The target is a bacterial Zn-ribbon domain-containing OB-fold protein.

Target sequence: MANPPIHDHSYRQFLRDKKLMGSRCTGCGAQYVPPRDVCAACHEGTMEWVQMRGAGSLSAFTTISIGTPATVAEGYDRNNPYCCAVVALEEGPRVVARLQGVDAGQPETIAVGAPLELVWESEGEAVRETPTLVFRPRVAESGA

Starting minibinder sequence: GEYKIEFSYDDYITIRAQAEEKEDFRLLKEIILEEFKKYFREYERSSDPEERREAAIILIFLIEAIKILEGGVFFFFFFRN

Modelled complex:
Amino acid sequence: MANPPIHDHSYRQFLRDKKLMGSRCTGCGAQYVPPRDVCAACHEGTMEWVQMRGAGSLSAFTTISIGTPATVAEGYDRNNPYCCAVVALEEGPRVVARLQGVDAGQPETIAVGAPLELVWESEGEAVRETPTLVFRPRVAESGA
Amino acid sequence: GEYKIEFSYDDYITIRAQAEEKEDFRLLKEIILEEFKKYFREYERSSDPEERREAAIILIFLIEAIKILEGGVFFFFFFRN
């Protein structure tokens, strides 16, 4: 009763506060983003809030070029595609995000396995949707 | 190892996807489904025939992408040519 419930509402509130939160089973250690209030692995244990560090790797991506008015308003069209990703967080959960800092027009240059970091962007227009996570490639220690 | 998909419809839309494992396509499908919901709301909200036509075209493309990412057949007709 003293802890906030693990709900989508609280999760979205954390996102507005620039915190990527998940849940962790105290019994088996399984972690989930978005958070779950029941462990899907063991169905036991109490779920607790845990903050993700925002580091991960690119597990999958898709590039999309669509020339509708809606995507043009976001700056995307047939000549300016965008990229979405599955990010494997270091903590274990996989999350869906927009991928920035890559050339979505040349998908052959985007490497699955690349290290990624979470970035927080300015709030978008008309917040009627859950905020979209954004990741970008991490600048690795250069060997150049 | 890697799975690659490319889908284009005319010069209007291109979708390319790559994943380490086929299971990750399920998560990419969720991304595409969120885009589908966005354009479906535009389709439902608009009474402008031009806006409805454009939204319907995108909905068709997104459905095809979902079908490819699932490795199955899933087909909607929202729009007459």
């Amino acid at each position: 009763m003293a802890n906030p419930p693990i709900h989508d509402h609280s999760y979205r509130q954390f996102l507005r506060d620039k915190k990527l939160m998940g849940s962790r089973c105290t019994g088996c250690g399984a972690q989930y983003v978005p958070p779950r209030d029941v462990c899907a692995a063991c169905h036991e244990g109490t779920m607790e809030w845990v903050q993700m560090r925002g580091a991960g790797s690119l597990s999958a991506f898709t590039t999309i070029s669509i020339g509708t008015p809606a995507t043009v308003a976001e700056g995307y069209d047939r000549n300016n595609p965008y990229c979405c990703a599955v990010v494997a967080l270091e903590e274990g959960p996989r999350v869906v995000a927009r991928l920035q800092g890559v050339d979505a027009g040349q998908p052959e240059t985007i490497a699955v396995g690349a290290p990624l970091e979470l970035v927080w962007e300015s709030e978008g227009e008309a917040v009627r949707e859950t905020p979209t996570l954004v990741f970008r490639p991490r600048v690795a220690e250069s060997g150049a | 190892g890697e799975y690659k998909i490319e889908f284009s419809y005319d010069d209007y839309i291109t979708i390319r996807a790559q994943a380490e494992e086929k299971e990750d396509f399920r998560l990419l499908k969720e991304i595409i489904l969120e885009e589908f919901k966005k354009y479906f709301r535009e389709y439902e909200r608009s009474s402008d025939p031009e806006e409805r036509r454009e939204a319907a075209i995108i909905l068709i493309f997104l459905i095809e992408a979902i079908k490819i990412l699932e490795g199955g057949v899933f087909f909607f007709f929202f729009f007459r040519n």

All structures and outcomes here are computed, so each verdict reflects a predicted interface rather than a measured affinity.

## Y39F

The binder substitution is Y39F. Predicted outcome: essentially no change in affinity. In helix 1, Y39 rests against target T71, whereas F39, lacking the hydroxyl, meets target I66. Binder I31 also loses touch with target A85. The hydroxyl appears dispensable, but removing it gains nothing, so the starting design remains the incumbent, the best design so far and the parent of the next variant.

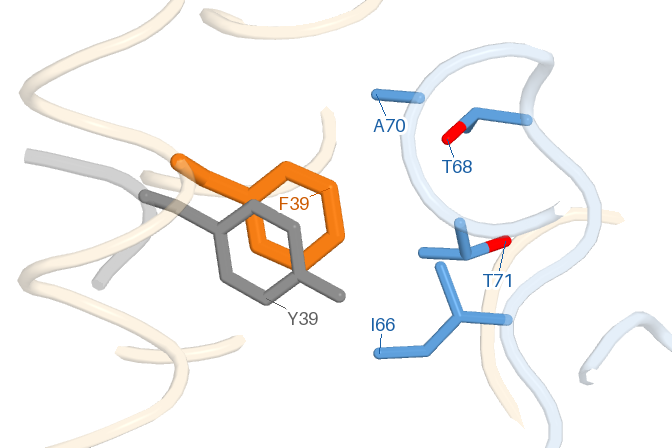
Y39F near target I66, T68 and T71, with the old side chain in gray, the new one in orange and target residues in blue. Only one of the repeated predictions is pictured each time, with dashes for its possible hydrogen bonds; some don't hold up in repeat predictions, and the text doesn't count them.

## T14S

The likely effect of T14S is that binding gets much weaker. Binder T14, in strand 2, pairs backbone to backbone with target S65, but the variant cannot be placed reliably on the target. Serine has the same backbone atoms, so the cause may be its lower preference for a strand conformation compared with β-branched threonine. T14 stays.

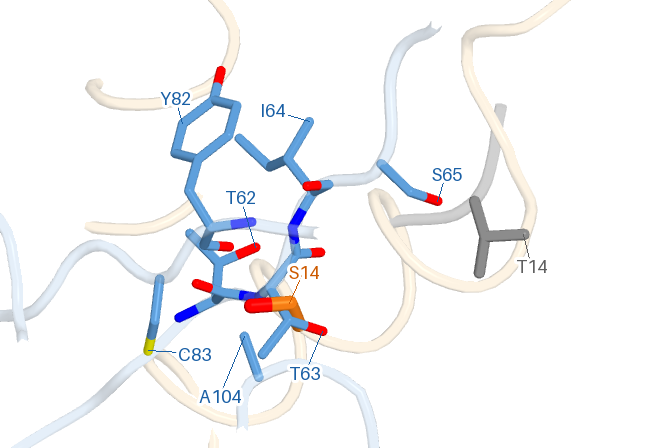
T14S, overlaid on the incumbent's pose, with target T63, I64 and S65.

## L27P

Following L27P, this binder is expected to bind the target far less tightly. L27 in helix 1 lies against target V86, and with proline no convincing complex emerges. Proline lacks the amide hydrogen needed for helical hydrogen bonding, so it probably distorts the helix as well as removing a hydrophobic contact. The variant is dropped.

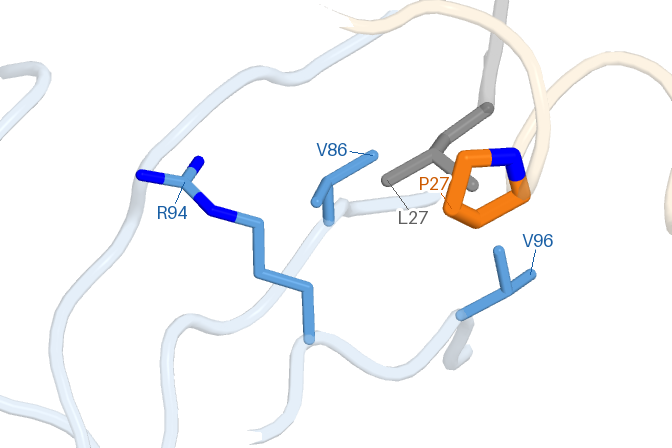
L27P, superimposed on the incumbent's pose, with target V86, R94 and V96.

## A17E+K38F

The variant is A17E+K38F. Predicted outcome: a large loss of affinity. In the incumbent, A17 on strand 2 touches target T62, and K38 on helix 1 sits near the like charge of target R98. The variant has no dependable binding mode. A glutamate crowded against the target strand could outweigh any relief of repulsion, though neither substitution is tested alone. Both are discarded.

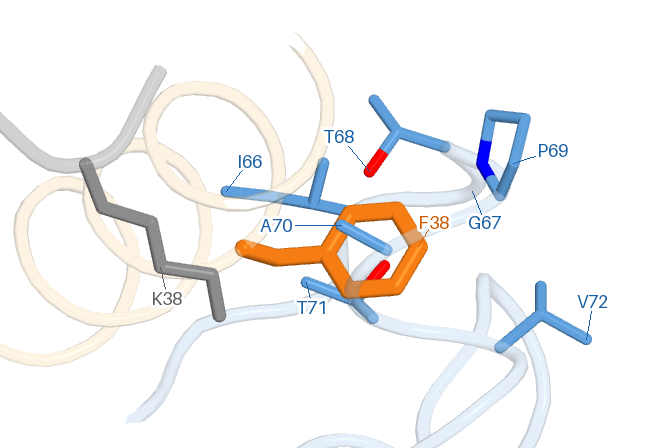
K38F, overlaid on the incumbent's pose, with target residues I66 to V72.

## E42D

The likely effect of E42D is that binding gets neither stronger nor weaker. E42 in helix 1 only grazes target A70, and the shorter aspartate finds no consistent partner. The salt bridge from binder E35 to target R98 also disappears, suggesting that this charge pair is not essential. The incumbent stands.

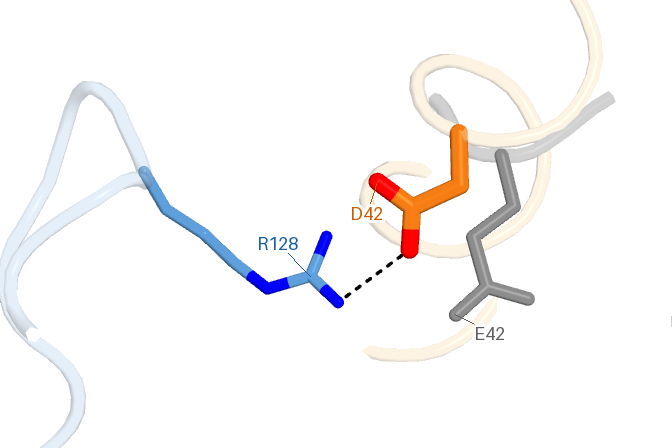
E42D with target R128, the earlier binder overlaid on the new pose.

## Q18W+A19L

Following Q18W+A19L, this binder is predicted to hold the target far less tightly. On strand 2, Q18 pairs with the backbone of target F61 and lies against target F61 and V112, while binder A19 touches target A60. With both enlarged, the binder's placement becomes uncertain. Added bulk may keep the strands apart, but either substitution could be responsible. Neither is kept.

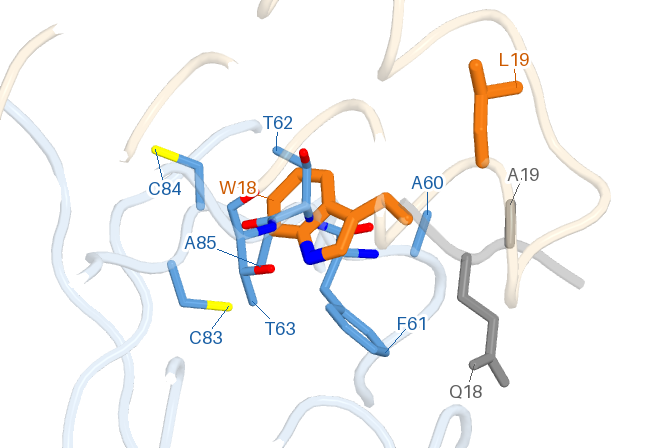
Q18W+A19L, superimposed on the incumbent's pose, with target A60, F61 and T62.

## R16K+L28M

The variant is R16K+L28M. Predicted outcome: no real change in affinity. On strand 2, K16 retains backbone pairing with target T63 and contact with target P107, but loses a hydrogen bond to target T62. In helix 1, M28 still covers target A60, F61 and T62, though no longer V86.

Binder I31 leaves target A85, and binder K38 moves away from the like-charged target R98. These conservative substitutions seem to preserve what matters, and the incumbent is unchanged.

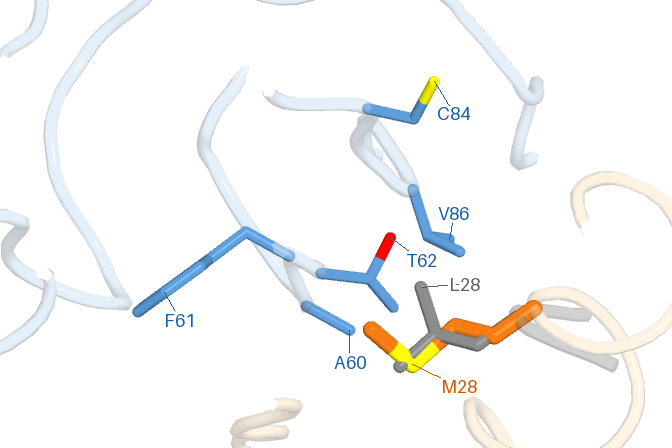
L28M with target A60, F61, T62, C84 and V86.

## A17Y+I31L

The predicted effect of A17Y+I31L is that binding gets much weaker. Binder A17 faces target T62, and binder I31, in helix 1, sits against target C84, A85 and V96. No trustworthy arrangement is found for the variant. Tyrosine may be too large, which would also fit the result of A17E+K38F, but the different branching of leucine could contribute. The pair is set aside.

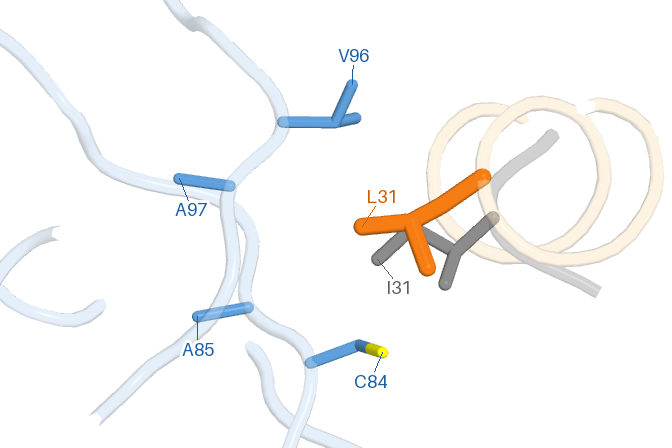
I31L with target C84, A85, V96 and A97.

## I32M+Y39T

Following I32M+Y39T, this binder is expected to bind about as tightly as the incumbent. In helix 1, M32 preserves the contact of I32 with target I64. T39 gives up target T71 and only brushes target T68, and binder I31 again loses target A85. Together with Y39F, this suggests that position 39 needs neither a hydroxyl nor a ring. Neither substitution is adopted.

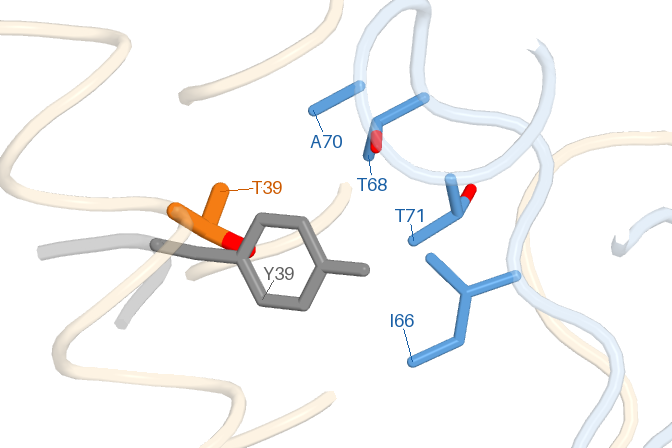
Y39T with target I66, T68, A70 and T71.

## R41W

The substitution is R41W. Predicted outcome: affinity about unchanged. R41 in helix 1 forms a salt bridge with target E129, whereas tryptophan makes no lasting target contact. The contact between binder I31 and target A85 goes too. The bridge evidently adds little, as is common for charge pairs that compete with water. The starting design is still the incumbent.

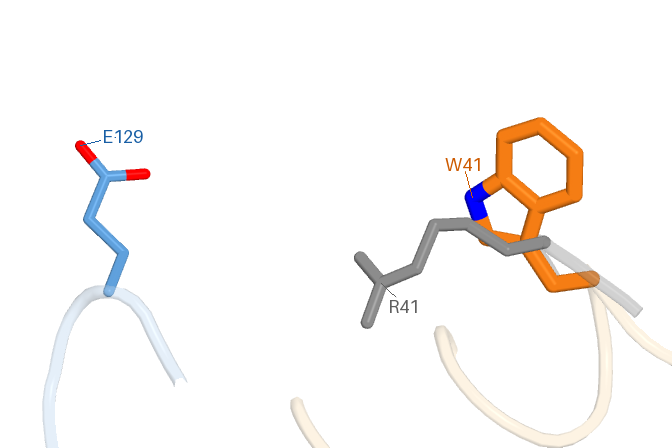
R41W with target E129.

## I13N+I58A

The likely effect of I13N+I58A is that binding gets far weaker. Binder I13 on strand 2 and I58 on helix 2 both press on target I66, and the variant has no well-defined position on the target. Making one polar and the other small probably strips hydrophobic cover from I66 and may loosen the binder's own core. Their effects cannot be separated, and both isoleucines remain.

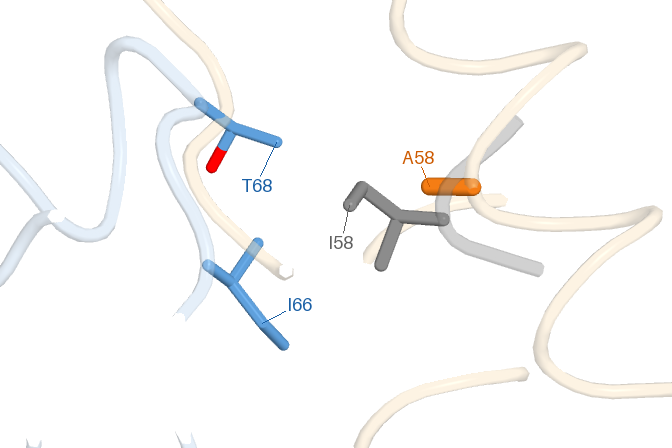
I58A, overlaid on the incumbent's pose, with target I66 and T68.

## Q18M

Following Q18M, this binder is predicted to bind about as tightly as the incumbent. Like glutamine, methionine pairs with the backbone of target F61 and lies against target F61 and V112. A flexible side chain of similar length seems sufficient, with no need for the amide. Q18 is retained.

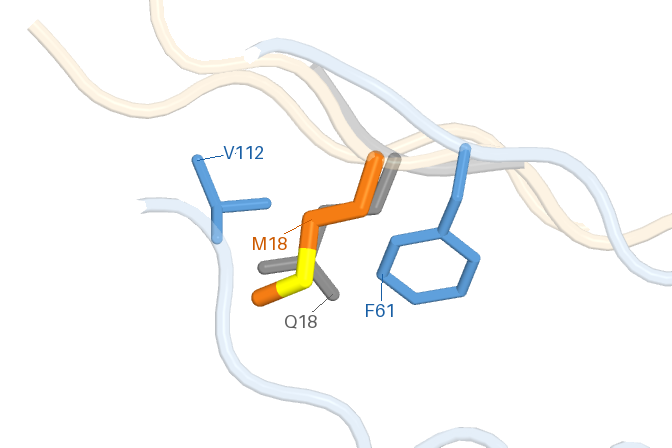
Q18M with target F61 and V112.

## R16Y+D24L

The variant is R16Y+D24L. Predicted outcome: a large gain of affinity. Binder Y16 keeps the hydrogen bonds to target T62 and T63 and the contact with target P107, and adds packing against target F61. In helix 1, D24 touches target A60, hydrogen-bonds to target S59 and forms a salt bridge with target R94. L24 instead packs against all three.

Binder E20 gains a hydrogen bond and packing with target S59, and binder L28 reaches target C84, while binder I31 loses target A85. Broader nonpolar coverage around the paired strands plausibly explains the gain, although neither substitution can be credited alone. This variant becomes the incumbent.

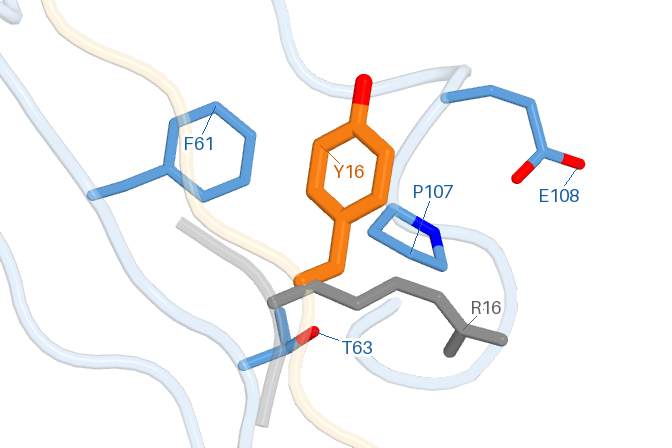
R16Y with target F61, T63, P107 and E108.

## I15M

The likely effect of I15M is that binding gets much weaker. In the new incumbent, I15 on strand 2 only skims target T62 and T63, yet the variant cannot be positioned with confidence. Those light contacts do not explain the loss. Isoleucine may instead support the strand's shape or the binder's core. The substitution is rejected.

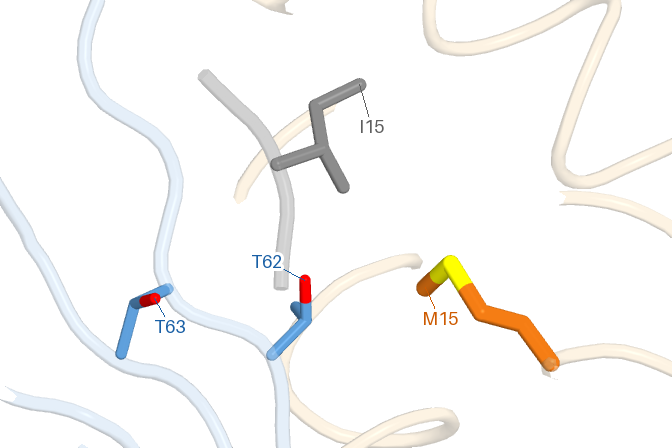
I15M, superimposed on the incumbent's pose, with target T62 and T63.

## E54Q

Following E54Q, this binder is expected to bind the target less tightly. E54 in helix 2 lies against target T68 and P69 and hydrogen-bonds to target T68 and the backbone of target A70. Glutamine loses all of this and merely grazes target Y76. Binder L28 and L69 also part from target C84 and T62, respectively. The carboxylate is probably the better hydrogen-bond acceptor here, and E54 stays.

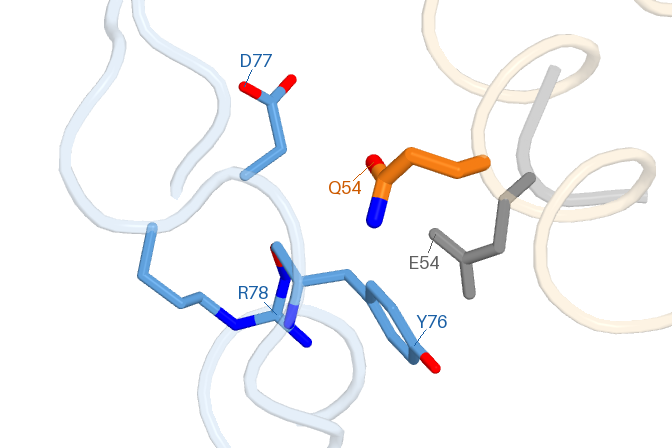
E54Q with target Y76, D77 and R78, the earlier binder overlaid on the new pose.

## E54K

The substitution is E54K. Predicted outcome: loss of affinity. Lysine gives up the hydrogen bonds to target T68 and A70 for a faint contact with target V72. Binder I31 loses target R98, and binder L69 loses target T62. Since neutral and positive replacements both fall short, the site appears to prefer an acidic side chain. The incumbent holds.

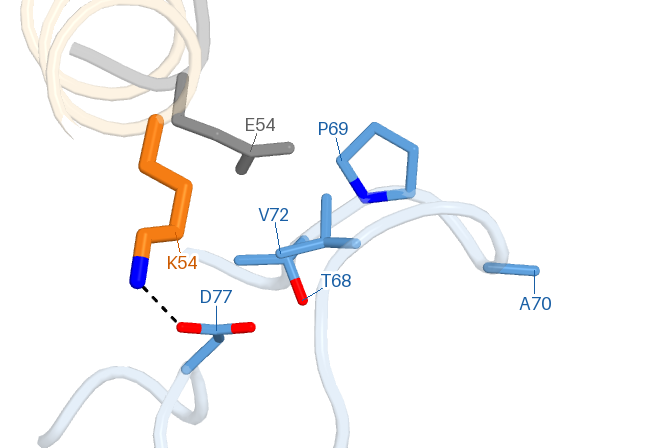
E54K with target T68, P69, A70 and V72.

## I31V

The likely effect of I31V is that binding gets weaker. In the incumbent, I31 spans target C84, V96, A97 and R98. Valine, one carbon smaller, reaches only the first two, and binder L69 loses target T62. Valine probably underfills this patch, and it is also less favorable in a helix. I31 is kept.

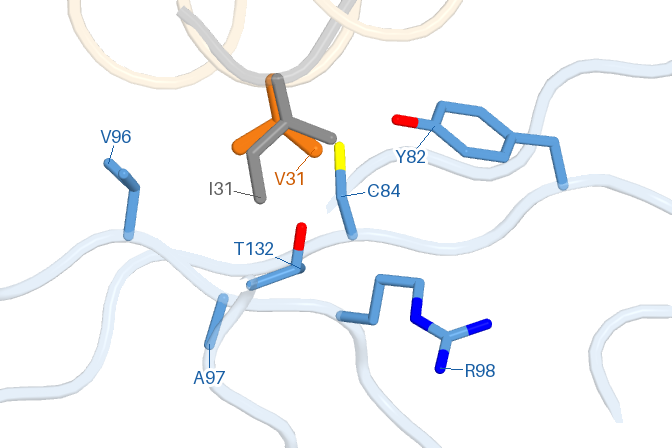
I31V with target C84, V96, A97 and R98.

## I13L

Following I13L, this binder is predicted to bind the target more tightly. On strand 2, I13 packs against target I66, whereas L13 sits lightly beside target I64, S65 and I66. Elsewhere, binder E35 gains a hydrogen bond to target N79. The local contacts do not account for the gain, though leucine may let the binder settle differently while keeping the position hydrophobic. I13L joins R16Y+D24L in the incumbent.

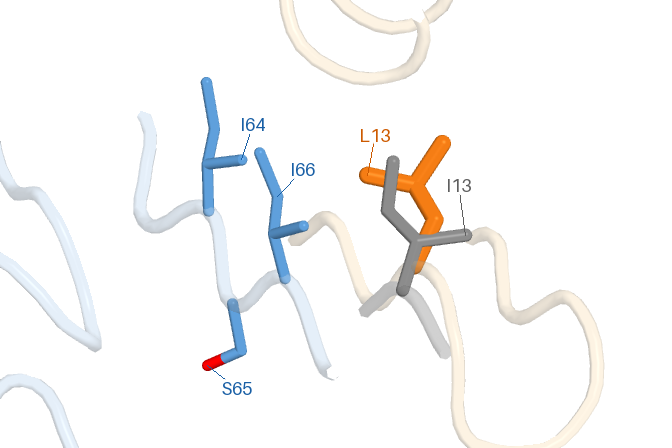
I13L with target I64, S65 and I66.

## E20K

The substitution is E20K. Predicted outcome: a large loss of affinity. Binder E20, in the loop after strand 2, pairs with the backbone of target S59, makes a further hydrogen bond to it, and lies against target S59 and V112. The lysine variant yields no reliable complex. Charge reversal may disrupt this anchor at the end of the paired strands. The variant is not carried forward.

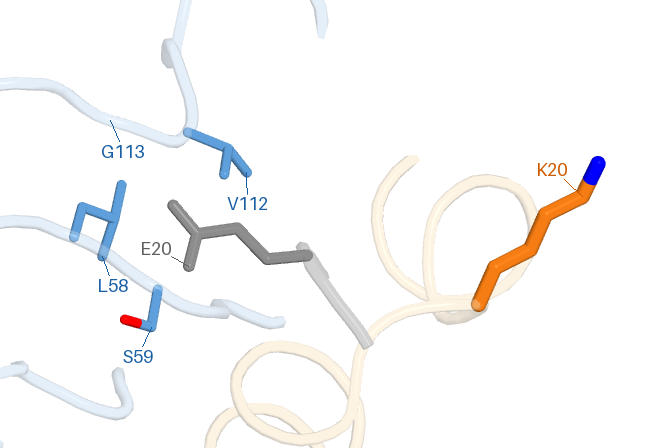
E20K, overlaid on the incumbent's pose, with target L58, S59, V112 and G113.

## Final design

The best design overall is I13L+R16Y+D24L, which has a confidently modelled interface and is predicted to bind far more tightly than the starting design.

Final sequence: GEYKIEFSYDDYLTIYAQAEEKELFRLLKEIILEEFKKYFREYERSSDPEERREAAIILIFLIEAIKILEGGVFFFFFFRN

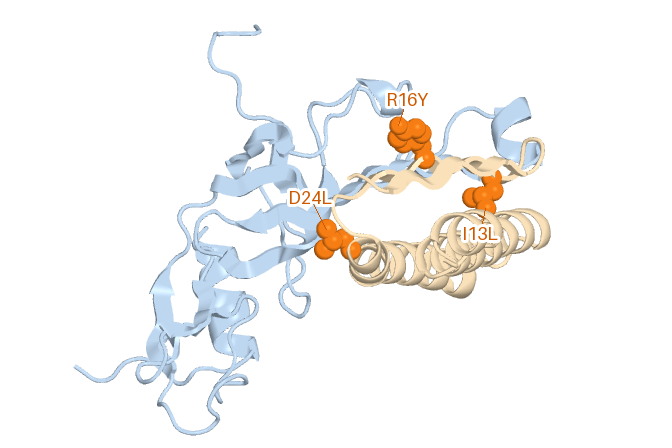
The final complex, with the target in pale blue, the binder in pale orange and the side chains of I13L+R16Y+D24L as orange spheres.

## What the target wants

The predictions favor a binder whose residues 12 to 20 pair, backbone to backbone, with the target strand from S59 to G67. Along this binder segment, they favor β-branched T14 and I15, leucine over isoleucine at 13, and glutamate over lysine at 20. Position 18 accepts glutamine or methionine. Alanine looks safest at 17 and 19, although larger residues there are tested only alongside other substitutions.

Around the strands, the predictions favor hydrophobic coverage. Binder Y16 against target F61 and P107 and binder L24 against target S59, A60 and R94 are favored as a pair. Binder L27, L28 and I31 cover the patch around target C84, V86 and V96, with isoleucine preferred to valine at 31. In helix 2, I58, F61 and L62 gather around target I66, and position 54 is best left as a glutamate that hydrogen-bonds to target T68 and A70.

Binder positions 39, 41 and 42 tolerate the changes tried, as do 28 and 32 with methionine. The predictions argue against proline within helix 1, bulk or charge at the alanines facing the target strand, removal of the hydrophobic cover on target I66, and loss of the acidic side chains at binder positions 20 and 54.